The binder covers a long, mostly helical face of an ESAT-6-like protein from Bacillus sp. B1-b2. Leucines, methionines and aromatic rings run along this surface, with charged and polar side chains on either side. An 87-residue minibinder lays two helices against it, and each round mutates the best design so far, the incumbent.

Target sequence: MDSSRVRDLANEFSRAADSVKESETKLKSMINSTGDSWTGKSRQSFDEEMDEAFSLFHRHADNLYKISDELKSAAEKVDRVREEIERQKELERLALIQQRNNLI

Starting binder: MSKEEKIIKELEEHLESIEEDAKEARENLESLIKFLAEIIQSASSSSSDSKKFKKEAKKVLKALKERRDALKKLFKKLEKLFDELID

Predicted starting complex, target first:
């Protein structure tokens, strides 16, 4: 069981979230450079639709960051399971040593 | 319940939460792709500004579709990893 692979996967989701935010930024920059004449709708109606689209970009990025954070927390739990298994094995080893010494 | 069993149970509950969040992320991405495609379709082609928007938005739409494919692969990796952790 390898917590480093869990952390690597978490980083993949974080980079995916960064990419979504970059795409949103590119669209915002393009819109800021445009005038009203390029749409088939009033600029107000277009701006409202784009605000909704940006909300979806934010939500998707937030979902991916949340998965990344949850995977980091899961990696910590993997480490705790491994430590507990190793601690139990050591306790069993010490108990067998003590039992052997008592028979003498 | 042993301390080891309690920690494993907590991990399994955490993995279930991650699977729910993964479903939500896929659904949100599909909604975003669909909504952006509709905006691109309805945008006028009559000005240089609207052509510049459509060109950039189509690139973003393509990137989002590639993200969808990559996300499917990431979720397969996640499922495989969870199977290994439970065993």
């Amino acid at each position: 069981m390898d917590s480093s692979r869990v952390r690597d996967l978490a980083n993949e989701f974080s980079r995916a979230a960064d990419s979504v935010k970059e795409s949103e930024t590119k669209l915002k920059s393009m819109i800021n450079s445009t005038g009203d004449s390029w749409t088939g709708k009033s600029r107000q109606s277009f701006d409202e639709e784009m605000d909704e689209a940006f909300s979806l970009f934010h939500r998707h990025a937030d979902n991916l960051y949340k998965i990344s954070d949850e995977l980091k927390s899961a990696a910590e739990k993997v480490d705790r399971v491994r430590e507990e298994i190793e601690r139990q094995k050591e306790l069993e080893r010490l108990a067998l040593i003590q039992q052997r010494n008592n028979l003498i | 319940m042993s301390k080891e069993e309690k920690i494993i149970k907590e991990l399994e509950e955490h993995l279930e939460s991650i699977e729910e969040d993964a479903k939500e992320a896929r659904e949100n991405l599909e909604s975003l792709i669909k909504f952006l495609a509709e905006i691109i379709q309805s945008a006028s082609s009559s000005s240089s500004d609207s052509k510049k928007f459509k060109k950039e938005a189509k690139k973003v739409l393509k990137a989002l579709k590639e993200r969808r494919d990559a996300l499917k692969k990431l979720f397969k990796k996640l499922e495989k990893l969870f199977d290994e952790l439970i065993d």

All the structures and binding outcomes here are computational estimates, and none has been measured.

## Round 1: S44V

Binder S44, at the end of helix 1, has no steady contact with the target. The S44V variant shows unchanged predicted binding. The valine only grazes target S42, probably too little to matter, and the starting design remains the incumbent.

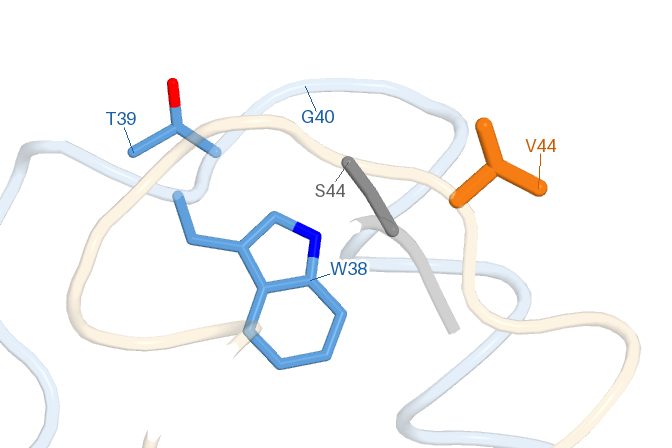
S44V near target W38, T39 and G40, with the old side chain gray, the new one orange and target residues blue. In every panel, a dashed line is a polar contact in that particular model; the text counts only contacts that most of the models share.

## Round 2: I7L/E10D/N28I/F75V

Binder I7 rests on target R80 and V81, with E10 brushing K77 and R80. Binder N28 lies against target R59, and F75 against F13. As far as predicted binding goes, the set is detrimental and is dropped.

The binder takes a different pose, with L7 on target A74 and I28 on A53 and L56, while D10 and V75 have no steady partners. Shrinking the ring that meets target F13 may contribute, but no mutation is isolated.

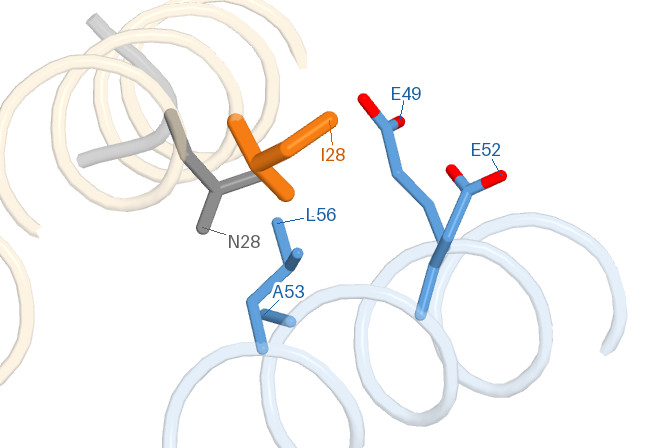
N28I with target E49, E52, A53 and L56, the old binder laid onto the new pose.

## Round 3: S44L

Binder S44, still without a steady partner, now becomes leucine. Under S44L, modelled affinity holds steady and the incumbent stays. The longer side chain just skims target W38 and S42. Like the valine, it seems too peripheral to bury useful surface.

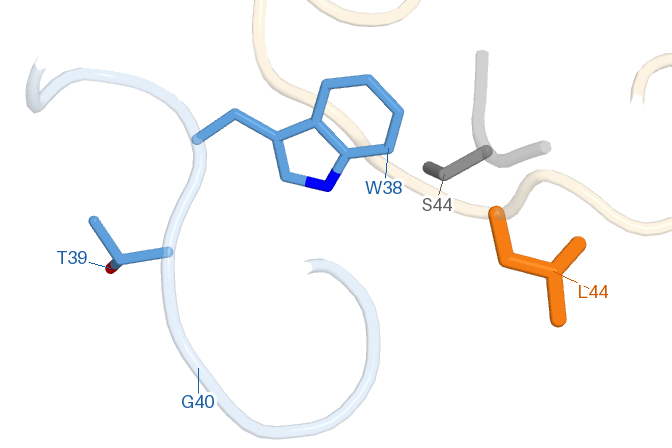
S44L near target W38, T39 and G40.

## Round 4: F35L

Binder F35, in helix 1, lies across target E49, E52, A53 and L56. F35L is predicted to make a tighter binder, and it becomes the incumbent.

Leucine keeps target E52, A53 and L56 but leaves E49, and neighbouring binder L32 gains A53. A smaller nonpolar side chain may fit this spot better than a rigid ring, letting the helix settle against the target.

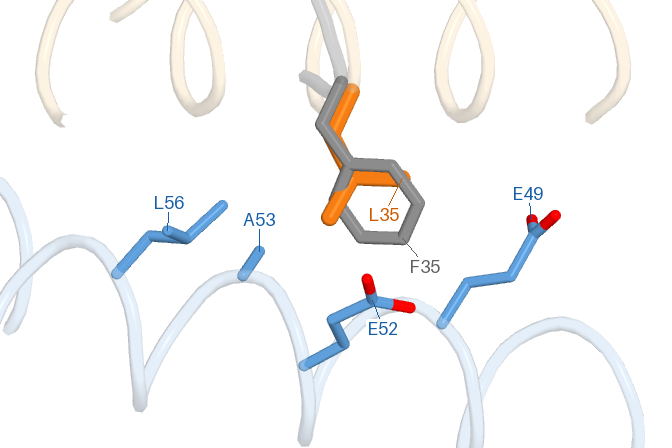
F35L with target E49, E52, A53 and L56.

## Round 5: I7Y/A25H/L32Y/A57I

In helix 1, binder I7 touches target K77, R80 and V81, A25 has a backbone hydrogen bond with H60, and L32 nestles against A53, L56 and F57. Binder A57, in helix 2, grazes target L27. These mutations worsen predicted binding sharply and are discarded.

The pose changes. Binder Y7, H25 and Y32 have no steady contacts, and I57 lands on target F46 and E49. Every replacement is larger, so together they may overfill the original interface.

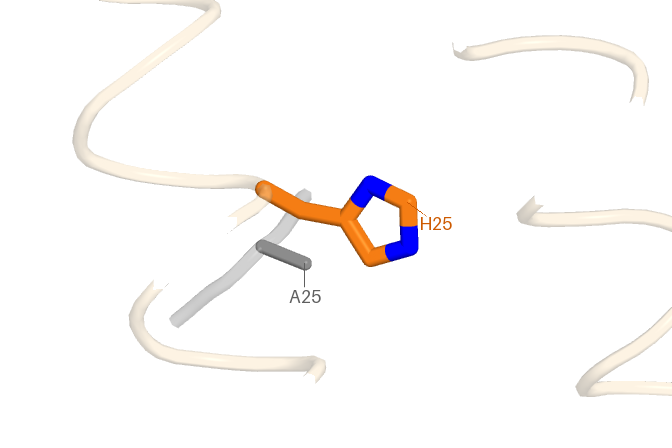
A25H, with the old binder laid onto the new pose and no target residue close enough to draw.

## Round 6: E10W/A25N/S45W/L64F

Binder E10 touches target K77 and forms a salt bridge with R80, while A25 has its backbone bond to H60. Binder S45, in the loop, has no steady partner, and L64 meets target F57. Predicted affinity falls a long way, so the incumbent stays.

Each newcomer finds contacts: W10 with target A74 and K77, N25 with H60, N63 and L64, W45 with W38, and F64 with V20 and F57. Yet the salt bridge goes, and binder I7, I8 and L11 lose target R80, V81 and A74 respectively. The added bulk may pry up the start of helix 1.

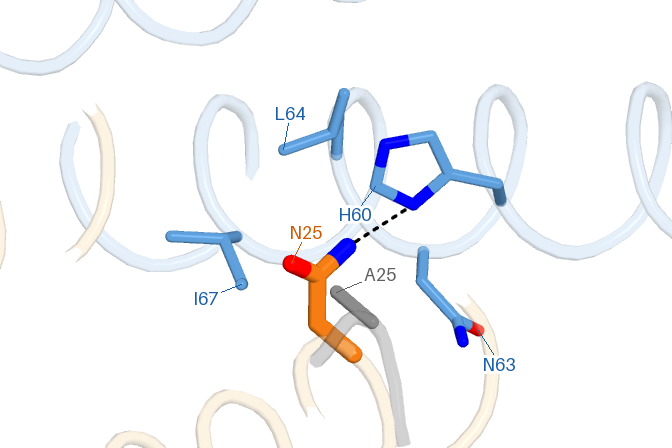
A25N with target H60, N63, L64 and I67.

## Round 7: L35E

Binder L35 sits against target E52, A53 and L56. The L35E variant shows reduced predicted binding, and leucine is retained.

Glutamate still touches target A53 and L56, but binder L32 loses A53, and I7 and H14 also shed contacts. A negative charge is probably costly on a nonpolar patch bordered by target E49 and E52. Of the three residues compared here, the medium-sized hydrophobic one fares best.

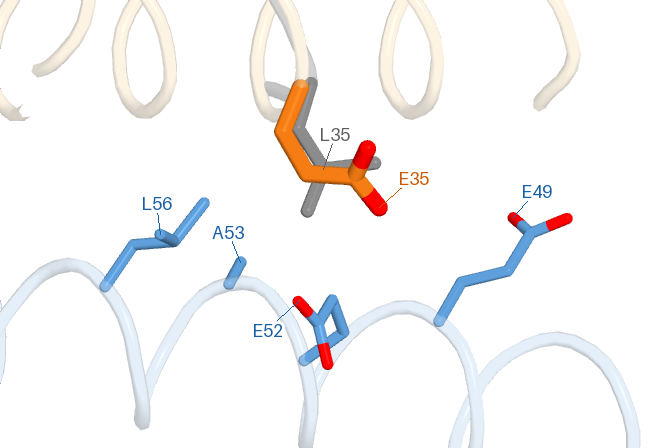
L35E with target E49, E52, A53 and L56.

## Round 8: L11M/I39W/V60L/L85F

Binder L11 contacts target A74, K77 and V78, and I39 contacts F46, E49 and M50. In helix 2, binder V60 meets target L27 and F57, and L85 meets M1. For predicted binding, this combination is harmful and is left behind.

Binder M11 keeps only target A74, W39 turns to W38 and M50, L60 trades F57 for S23, and F85 stays on M1. Binder D21 also loses its salt bridge with target K66. All four positions remain hydrophobic, which suggests that shape matters too.

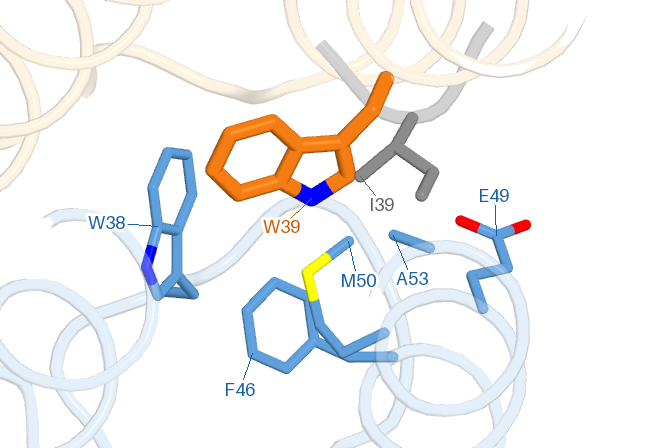
I39W with target W38, F46, E49, M50 and A53.

## Round 9: V60R

Binder V60 lies against target L27 and F57. Under V60R, computed affinity is about the same, and valine stays.

Arginine reaches target S23, K26 and L27, bringing its positive charge close to that of K26. Its hydrocarbon stem may replace enough of the valine's packing to offset that repulsion and the loss of F57.

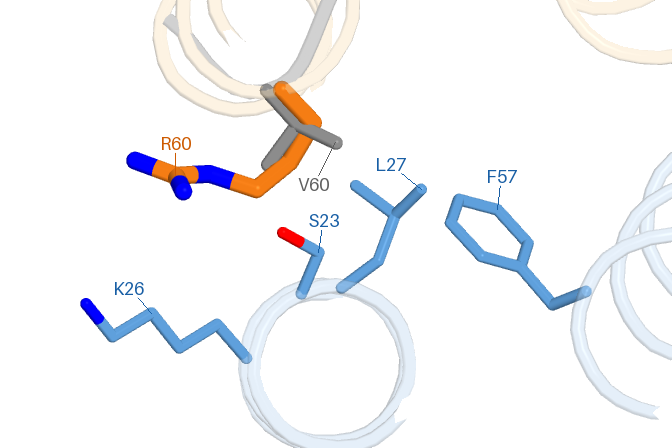
V60R with target S23, K26, L27 and F57.

## Round 10: D21R/S42K/F53D/E56Y

Binder D21 touches target K66 and I67, forming a salt bridge with K66, and S42 grazes E49. In helix 2, binder F53 rests among target M30, I31, W38, F46 and M50, and E56 touches M30. Together the mutations are predicted to tighten binding, and all four enter the incumbent.

Binder R21 hydrogen-bonds to target N63, despite sitting near positive K66, and K42 pairs with E49. Binder D53 touches target F46, hydrogen-bonds to T34 and forms a salt bridge with R43, while Y56 spreads over K26, L27 and M30. New charge pairs and the tyrosine's broad face plausibly outweigh the lost phenylalanine packing, though the credit cannot be divided.

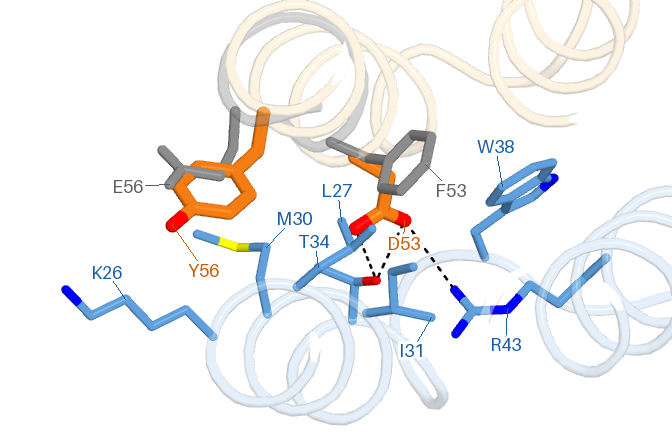
F53D and E56Y with target K26, L27, M30, I31, T34, W38 and R43.

## Round 11: I7L

Binder I7 touches target K77, R80 and V81. I7L tends to leave predicted binding alone and is not adopted. Leucine keeps target R80 and V81, while binder E10 gains a salt bridge with target K77. The two isomers seem interchangeable, so this mutation alone is unlikely to explain round 2.

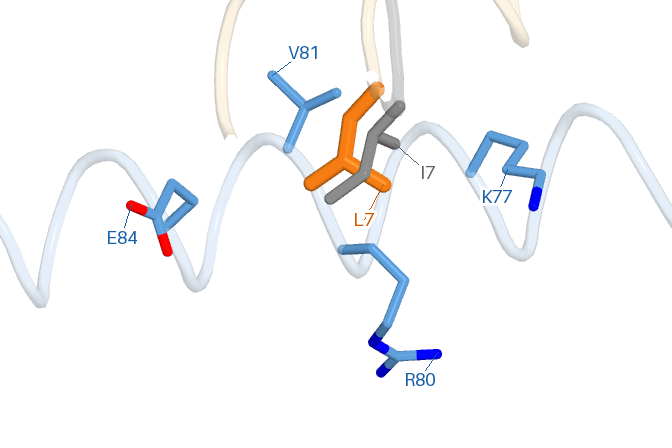
I7L with target K77, R80, V81 and E84.

## Round 12: E24M/K42I/L64Y/L85I

Binder E24 brushes target N63, and K42 pairs with E49. Binder L64 rests on target F57, and L85 on M1 and V6. Modelled affinity drops steeply, and the set is rejected.

Binder M24 still only brushes target N63, Y64 stays on F57, and I85 loses V6. Binder I42 touches target S45, F46 and E49 but cannot form a salt bridge, and binder E38 now sits near the like charge of target E49. Leaving that acid unpaired may be part of the cost, as may extra bulk at binder position 64.

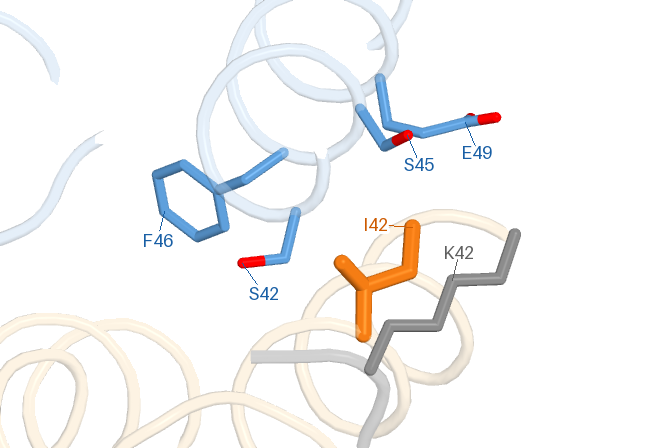
K42I with target S42, S45, F46 and E49.

## Round 13: A25S/L29V/D49M/K52R

Binder A25 and L29 both meet target H60, the alanine through a backbone hydrogen bond. Binder D49 touches target S37 and W38, and K52 touches M30. This variant shows weaker predicted binding and goes no further.

Binder S25 loses the hydrogen bond, V29 stays on target H60, M49 moves to F46, and R52 barely reaches S33. Binder N28 also lets go of target R59 and H60. A looser fit around that histidine is one possible cause.

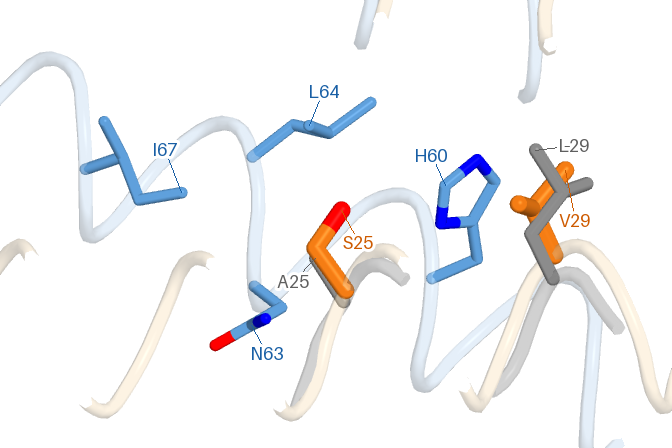
A25S and L29V with target H60, N63, L64 and I67.

## Round 14: D53R

Binder D53 touches target F46, hydrogen-bonds to T34 and pairs with R43. As far as modelled binding goes, D53R is detrimental, so aspartate stays.

Arginine lies against target W38 and F46 and pairs with E49 instead. Farther away, binder H14 and A25 lose their hydrogen bonds to target K77 and H60. A long, positive side chain probably suits the neighbourhood of target R43 poorly, and reaching another partner may disturb the wider fit.

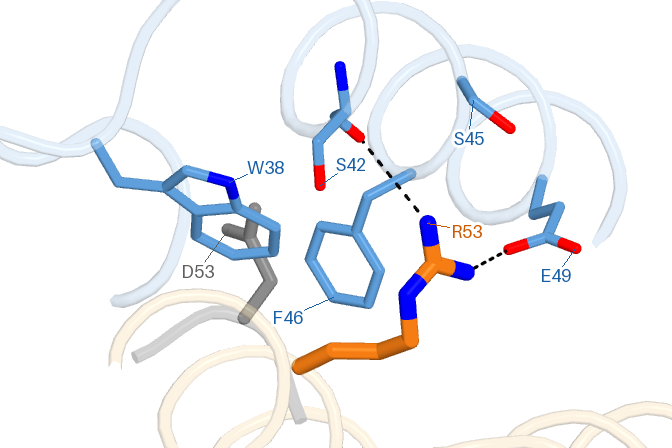
D53R with target W38, S42, S45, F46 and E49, the old binder laid onto the new pose.

## Round 15: I7L/E10D/N28T/D53A

Binder I7 contacts target K77, R80 and V81, E10 contacts K77, and N28 contacts R59 and H60. Binder D53 has its links to target T34, R43 and F46. Under these mutations, predicted affinity holds steady, and the incumbent is unchanged.

Binder L7 trades target R80 for V78, D10 keeps K77, and T28 adds L56. Binder A53 touches only target W38, while D49 picks up T34 and a hydrogen bond to S37. The salt bridge at position 53 thus looks dispensable in this setting, suggesting that round 14 reflects arginine's size or charge as well.

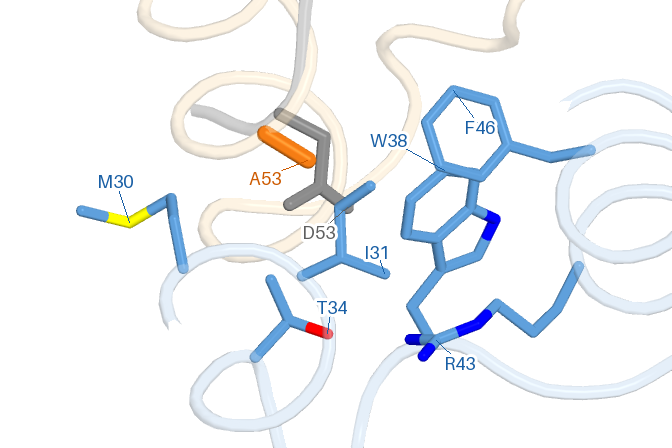
D53A with target M30, I31, T34, W38, R43 and F46.

## Round 16: I18P/R21N/K52S/L74D

Binder I18 lies on target E70 and L71, and R21 on N63, K66 and I67. Binder K52 meets target M30, and L74 meets L9, E12 and F13. The resulting binder is predicted to be neither tighter nor looser, and is not kept.

The pose shifts. Binder P18 retains target E70 and L71, N21 hydrogen-bonds to E70, and S52 and D74 merely graze S37 and S19. Proline usually strains a helix, and aspartate gives up nonpolar packing, so the contacts do not explain this tolerance.

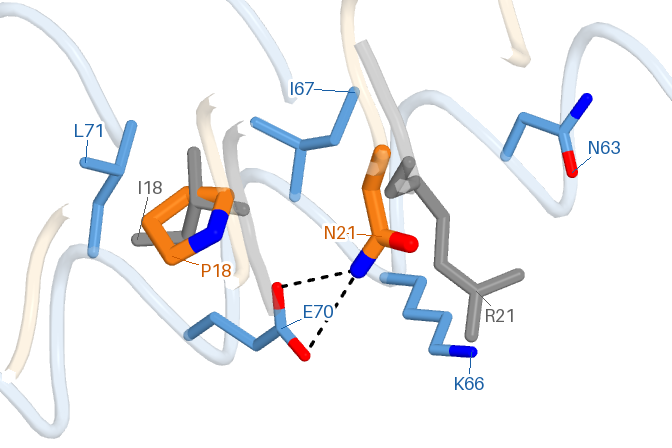
R21N and I18P with target N63, K66, I67, E70 and L71.

## Round 17: L78M

Binder L78 sits against target L9, F13 and L71. L78M tends to leave computed binding where it is, so leucine remains. Methionine keeps target L9 and F13, while binder F82 picks up L71. A similarly sized nonpolar side chain appears to do the same job.

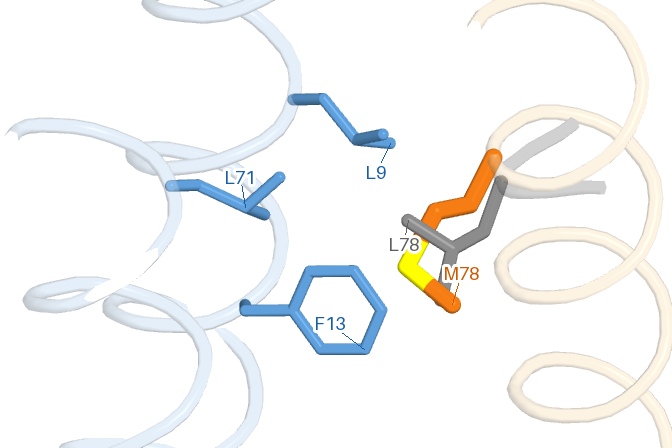
L78M with target L9, F13 and L71.

## Round 18: E4V

Binder E4, near the start of helix 1, skims target E84 and I85. With E4V, predicted affinity is maintained and the incumbent stands. Valine makes firmer contact with both residues, but packing at this far end of the interface apparently adds little.

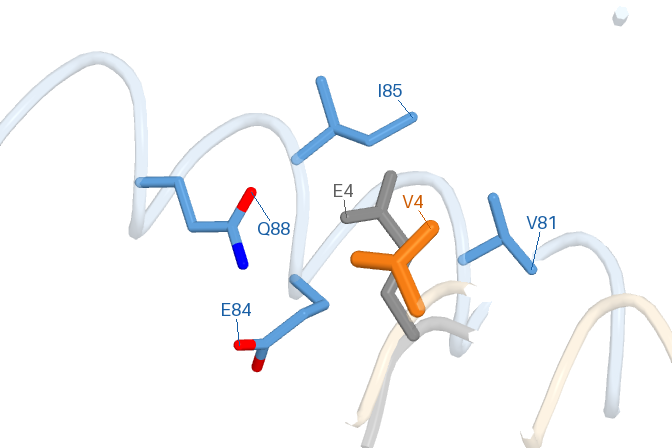
E4V with target V81, E84, I85 and Q88.

## Round 19: N28V

Binder N28 touches target R59 and H60. The N28V variant shows unchanged predicted binding and is not carried forward. Valine adds target L56 just as binder L35 loses it, so the two effects may cancel.

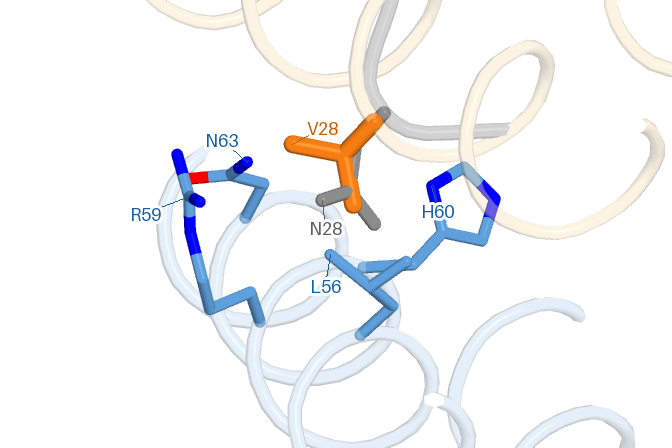
N28V with target L56, R59, H60 and N63.

## The final design

The best design overall is D21R/F35L/S42K/F53D/E56Y, combining rounds 4 and 10. It has a confidently modelled interface and is predicted to bind far better than the start.

Final binder: MSKEEKIIKELEEHLESIEERAKEARENLESLIKLLAEIIQKASSSSSDSKKDKKYAKKVLKALKERRDALKKLFKKLEKLFDELID

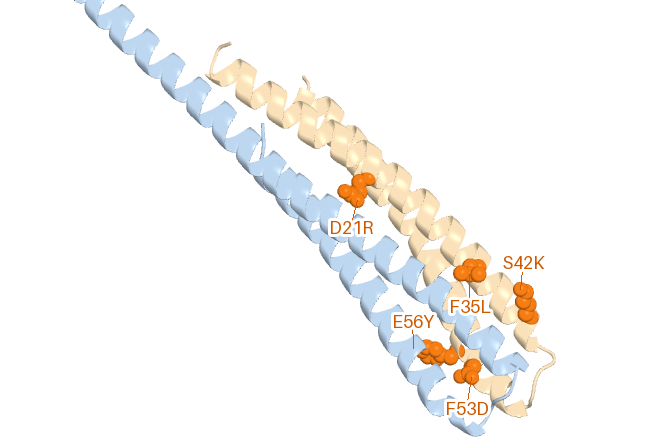
The final complex, with the target pale blue, the binder pale orange and the side chains that differ from the start as orange spheres.

The predictions favor a continuous strip of mostly medium-sized hydrophobic side chains. In helix 1, binder I7 and L11 cover the region around target V78 and V81, L32 and L35 cover A53 and L56, and I39 covers F46 and M50. In helix 2, binder L64 meets target F57, while F75 and L78 meet F13. The clearest single lesson is at binder position 35, where leucine beats both phenylalanine and glutamate.

Along the borders, the predictions favor a set that arrived together: binder R21 by target N63, K42 opposite E49, D53 by T34 and R43, and Y56 over L27 and M30. Alanine at binder position 25, beside target H60, looks worth keeping, although its replacements all came with other mutations. Extra hydrophobic surface at binder positions 4, 28 and 44 brings no predicted gain. The changes to avoid are an acid at binder position 35, arginine at 53, and several bulky substitutions at once along the packed face.